Scientist: The target is an archaeal polymerase nucleotidyl transferase domain-containing protein, and its site mixes greasy side chains with charges of both signs. How does a 74-residue minibinder cover the former while finding partners for the latter?

The target sequence is: MRFSTVLLRIVQRKEEIFRNYREYGRRLKEAFREVLGDGGVRVIIFGSVVRGNYSPLSDLDVLVVSRRAGEVRYGETVERVEEKLGERLVGVEFHLVTPEVFEGWYRKFLDVYEEV

The starting binder is: SRKARLLRLYLRVMGVLERFADAEGVPEDVATEMYRRVHRAYRRGRLVLDPSLPPRGVSRRLWRRFVRRVRRIQ

Colleague: Mostly through its second helix, with help from the first. All structures and outcomes here are computed rather than measured, so real binding may differ. Each round changes the template, meaning the best design so far.

Scientist: The first round makes the replacements L7R, E33V and H39L. Does the variant hold onto the target as well as before?

Colleague: No, it is predicted to hold far less well. In the template, binder Leu7 grazes target Leu57, while Glu33 and His39 in the second helix form a salt bridge to target Arg88 and a hydrogen bond to target Asp59. Valine and leucine can supply neither bond. The variant has no reliable placement, so its new contacts are unknown.

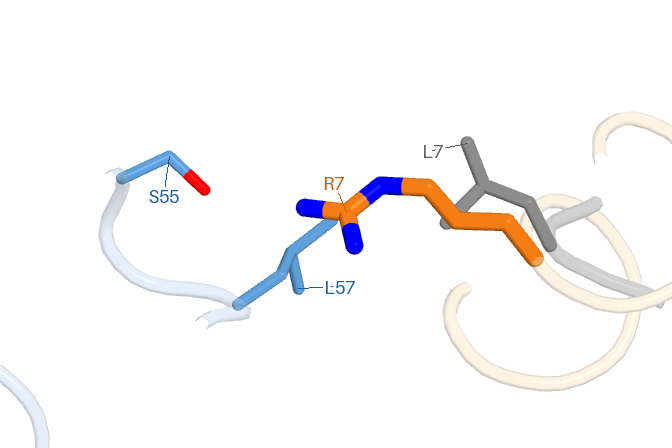
L7R near target Ser55 and Leu57, overlaid on the earlier pose, with the old side chain gray, the new one orange and target residues blue. Here and below, any dashes link polar atoms that lie close in one sampled model; the description keeps to bonds found in a majority of the models.

Scientist: Claim: E28Y, T32W and R36Y make a better binder than the template. Agree or disagree?

Colleague: Disagree; predicted binding is far worse. Along the second helix, binder Glu28, Thr32 and Arg36 make polar contacts with target Arg9, Arg13 and Glu82, respectively. Aromatics remove two charges and add bulk, which may explain why no convincing pose emerges.

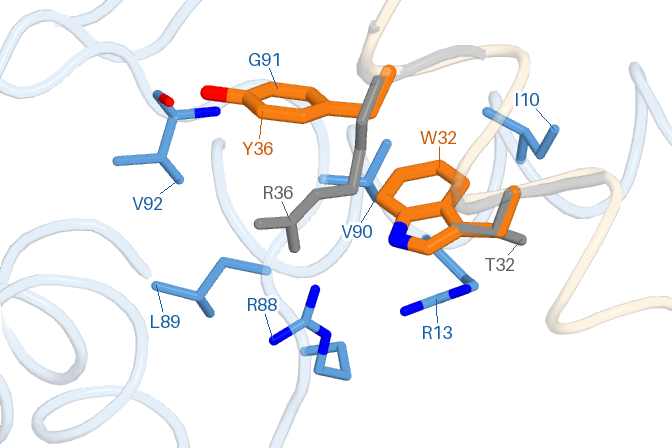
R36Y and T32W overlaid on the earlier pose, near target Ile10, Arg13, Arg88, Leu89 and Val90.

Scientist: What would you expect from E33W, Y35R and R56Y?

Colleague: Expect much weaker binding, with the pose uncertain. Binder Tyr35 lies against target Ile10 and Val90, a greasy surface probably ill suited to arginine. The other replacements forfeit salt bridges from binder Glu33 to target Arg88 and from the binder's loop residue Arg56 to target Glu79.

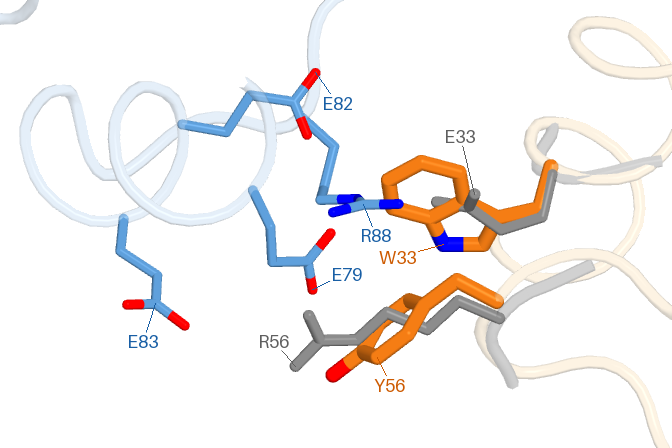
R56Y and E33W overlaid on the earlier pose, near target Glu79, Glu82, Glu83 and Arg88.

Scientist: Is binding better after A31V, T32L and R43E, or not?

Colleague: Not. It is predicted to be far worse, without a dependable pose. Binder Arg43 pairs with target Asp59 and Asp61, which would likely repel glutamate. But binder Ala31 also grows beside target Val6, and binder Thr32 loses the hydroxyl available to target Arg13, so the blame may be shared.

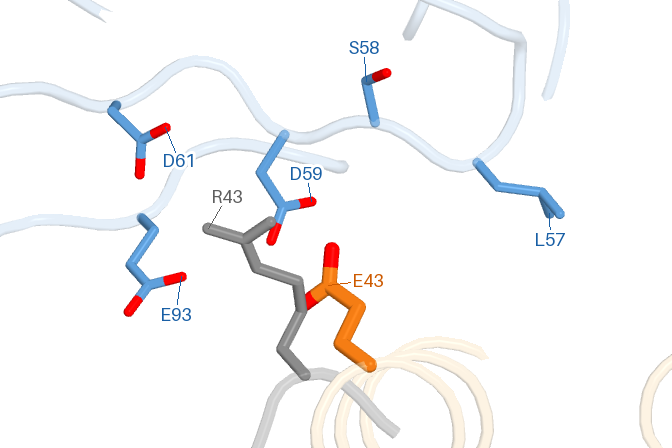
R43E near target Leu57, Asp59, Asp61 and Glu93.

Scientist: Do E18L and R43Y reduce binding?

Colleague: Yes, sharply, in the prediction, and no clear pose remains. Binder Glu18, in the first helix, hydrogen bonds to the backbone of target Ser4, which a leucine side chain cannot do. Tyrosine at binder position 43 offers the target's aspartates no positive charge.

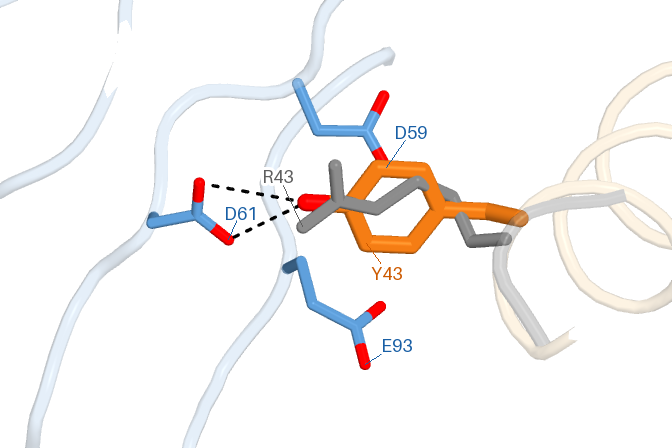
R43Y near target Asp59, Asp61 and Glu93.

Scientist: Suppose someone swapped in L6Q and E33A. Would that be an upgrade?

Colleague: No, a predicted downgrade, with the placement in doubt. Binder Leu6 has no steady target contact, so losing binder Glu33's bridge to target Arg88 is the more obvious suspect, though glutamine could affect the binder's own fold.

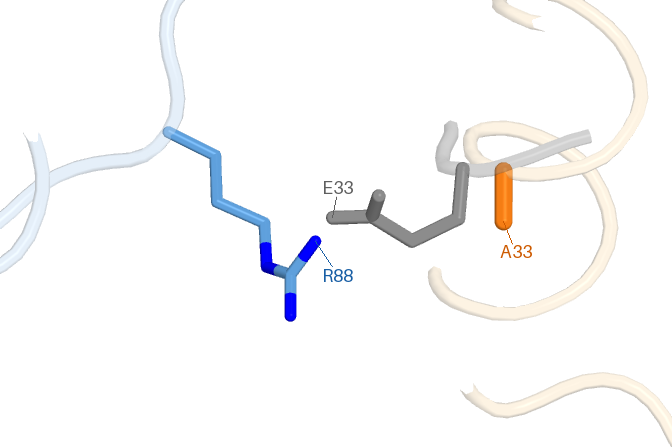
E33A near target Arg88.

Scientist: With G25D, E28L and V48T, does the binder hold on as well as before?

Colleague: Yes, and the prediction is even better, so this becomes the template. In a binder loop, Asp25 gains a salt bridge to target Arg2 where glycine had no steady contact. Binder Leu28 gives up the bridge to target Arg9 but still rests against it and also touches target Val6. Binder position 48 stays off the interface. The new bridge and greasy contact may both help, but neither is isolated.

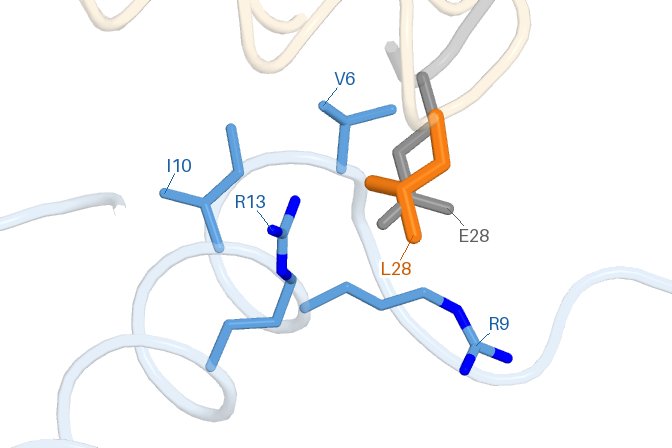
E28L near target Val6, Arg9, Ile10 and Arg13.

Scientist: Claim: Y10I, E18T and R56N improve on this template. Agree or disagree?

Colleague: Disagree; modelled binding is far worse, with no trustworthy pose. Binder Tyr10 covers target Leu57, and binder Glu18 now hydrogen bonds to the backbone of target Leu7. Shorter side chains may reach neither. Removing binder Arg56 should ease repulsion from target Arg88, but any such relief is not enough.

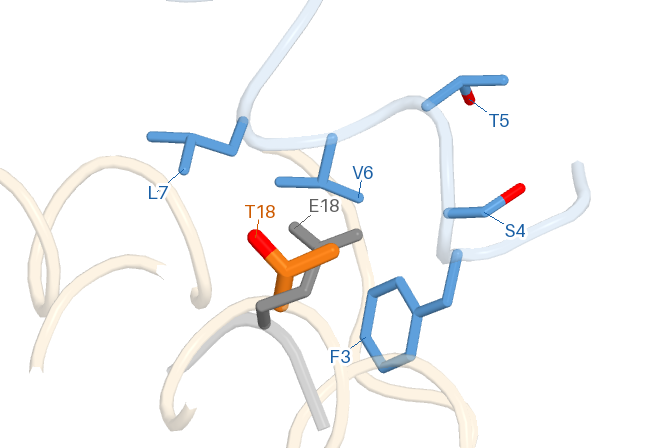
E18T near target Phe3, Ser4, Thr5, Val6 and Leu7.

Scientist: What would you expect from E18K and D22S?

Colleague: Much weaker binding, likely, and an unresolved pose. Lysine cannot accept a backbone hydrogen bond as binder Glu18 can, and serine removes binder Asp22's salt bridge to target Arg2. Both make the first helix more positive beside that arginine.

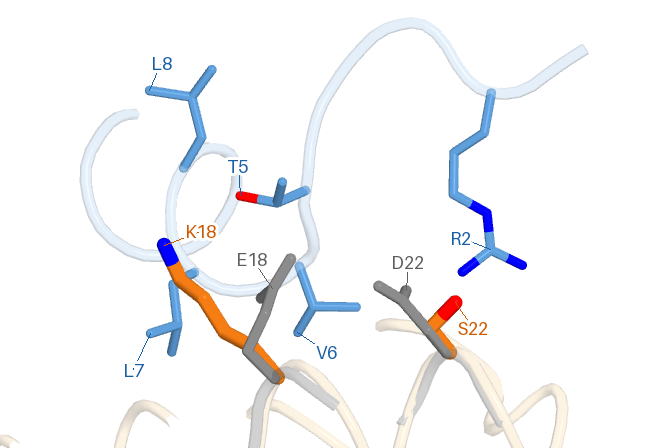
E18K and D22S overlaid on the earlier pose, near target Arg2, Thr5, Val6, Leu7 and Leu8.

Scientist: Is binding better after L11A, E18V and Y35E?

Colleague: No, it is computed to be far worse, with no firm placement. Binder Leu11 only brushes target Leu57. The larger costs are plausibly binder Glu18's backbone bond and binder Tyr35's ring, since glutamate would put a charge against target Ile10 and Val90.

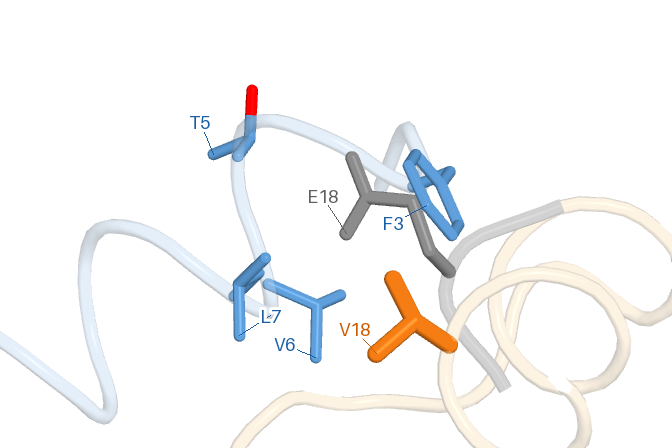
E18V near target Phe3, Thr5, Val6 and Leu7.

Scientist: Do E18I, R40Q and R56M reduce binding?

Colleague: Yes, the predicted drop is large and the pose unreliable. Isoleucine cannot keep binder Glu18's hydrogen bond. Binder Arg40, in the second helix, both bonds to and leans on target Tyr74, which the shorter glutamine may not reach. Binder Arg56's only notable contact in this template is its like-charge approach to target Arg88.

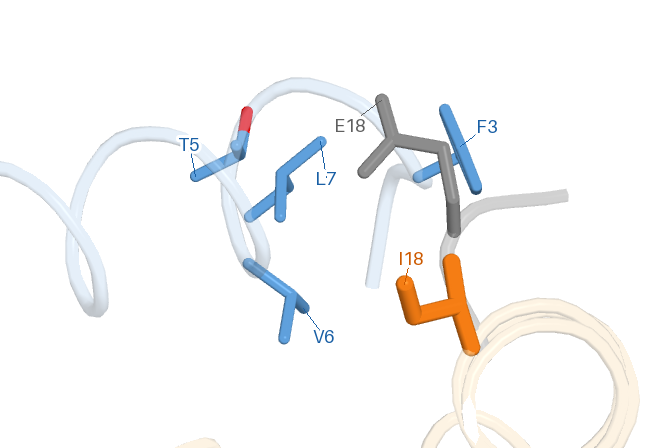
E18I near target Phe3, Thr5, Val6 and Leu7.

Scientist: Would M14L with R40I be an upgrade?

Colleague: Yes, a predicted upgrade, and both carry forward. Yet binder Leu14, in the first helix, touches target Leu7 less than methionine does, and binder Ile40 loses contact with target Tyr74. Binder Arg43 trades target Asp61 for Glu93. These contacts don't explain the gain, though they suggest Arg40 is dispensable.

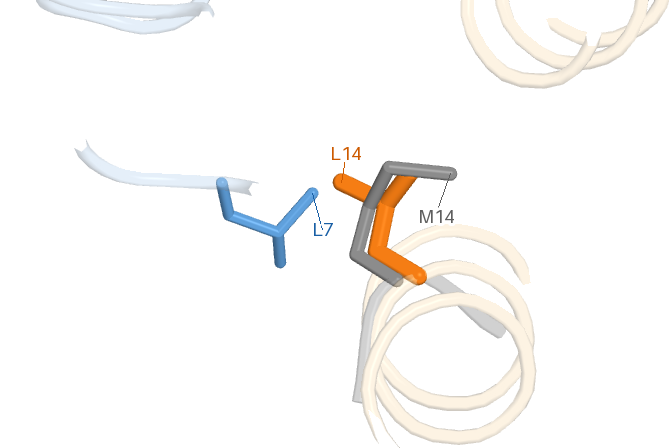
M14L near target Leu7.

Scientist: Does a variant with L14M, A23G and L28E hold on as well as the template?

Colleague: No, it is predicted to hold far less well, despite added contacts. Binder Met14 reaches target Phe3, and binder Glu28 bridges to target Arg9 while touching Met1 and Val6. However, binder Glu18 loses its bond to the backbone of target Leu7. Binder position 23 makes no steady target contact, but glycine there may loosen the first helix.

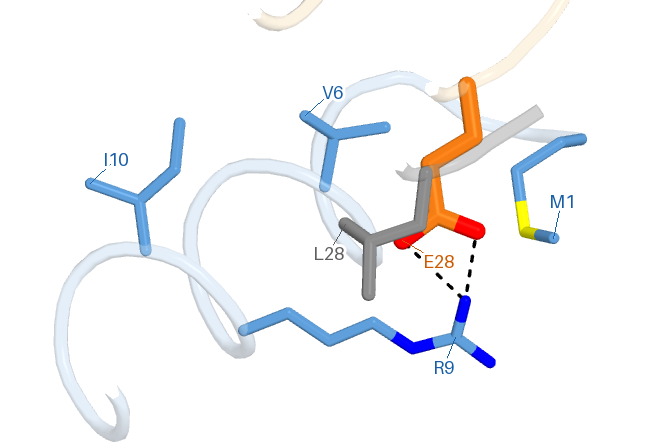
L28E near target Met1, Val6, Arg9 and Ile10.

Scientist: Claim: E18R with V70A beats the template. Agree or disagree?

Colleague: Disagree; expected binding is far worse, with no credible pose. Binder Glu18 bonds to the backbone of target Val6 and Leu7, and arginine swaps that acceptor for a donor. Binder Val70, in the third helix, is off the interface, though shrinking it could disturb the fold.

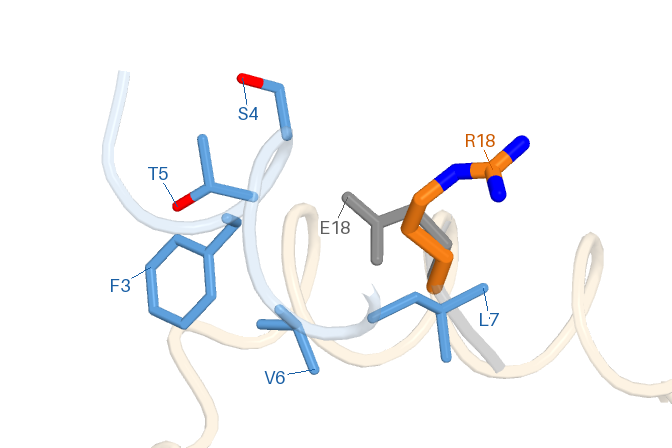
E18R overlaid on the earlier pose, near target Phe3, Ser4, Thr5, Val6 and Leu7.

Scientist: What would you expect from L14A, A21E and E33Q?

Colleague: Expect much weaker binding and no settled pose. Binder Leu14 and Ala21 lightly touch target Leu7 and Val6, so the replacements remove greasy bulk and bring a charge near a nonpolar surface. Glutamine keeps binder Glu33's shape but cannot form its salt bridge with target Arg88.

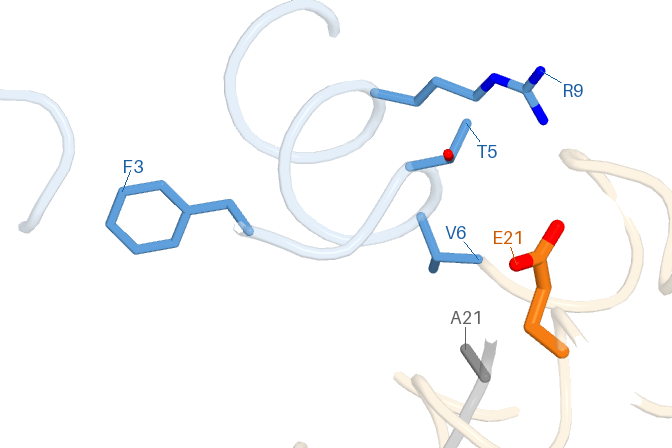
A21E near target Phe3, Thr5, Val6 and Arg9.

Scientist: Is binding better after P27S, L28E and I40R, or not?

Colleague: Better, by prediction, and all three are kept. Binder Glu28 regains the bridge to target Arg9 and touches Met1 and Val6, while binder Arg40 recovers target Tyr74. The pose shifts: binder Leu17, Glu18 and Ala21 meet target Phe3, while binder Glu18 leaves target Leu7 and binder Tyr35 loses its hydrogen bond to target Lys14. Binder Ser27, like the proline it replaces, has no steady contact, but may let its loop adjust. L28E appears in both a loss and a gain, so its context seems to matter.

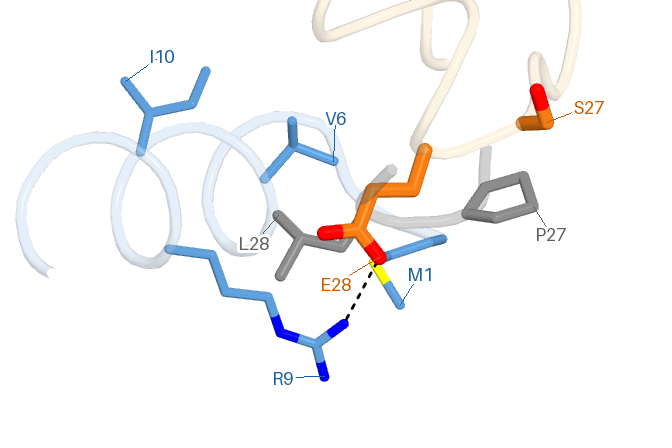
L28E and P27S near target Met1, Val6, Arg9 and Ile10.

Scientist: Which design is best overall?

Colleague: That one, predicted to be far better than the start, with a confidently modelled interface. Its net replacements are M14L, G25D, P27S and V48T.

Its sequence is: SRKARLLRLYLRVLGVLERFADAEDVSEDVATEMYRRVHRAYRRGRLTLDPSLPPRGVSRRLWRRFVRRVRRIQ

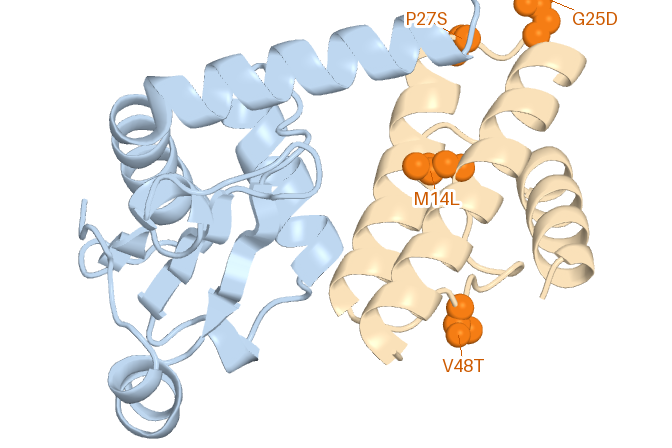
The final complex, with the target pale blue, the binder pale orange and side chains that differ from the start as orange spheres.

Scientist: So what does this target want from a binder?

Colleague: The predictions favor nonpolar contacts framed by matched charges. Binder Leu17, Ala21 and Ala31 gather around target Phe3, binder Tyr35 covers target Leu7 and Ile10, and binder Tyr10 covers target Leu57. Acidic binder residues 22, 28 and 33 meet target Arg2, Arg9 and Arg88. Binder Arg43 serves target Asp59, Asp61 and Glu93, helped by binder His39 at Asp59, while binder Arg36 and Arg56 serve the target's Glu79 and Glu82 patch. Binder positions 28 and 40 seem more flexible, since leucine and isoleucine there also appear in improved designs.

Every variant replacing binder Glu18, Glu33, Tyr35, Arg43 or Arg56 fares worse, though always alongside other replacements. The predictions therefore favor keeping those, and avoiding charges against the greasy patches, acid facing the target's aspartates, and the wholesale exchange of polar contacts for hydrophobic bulk.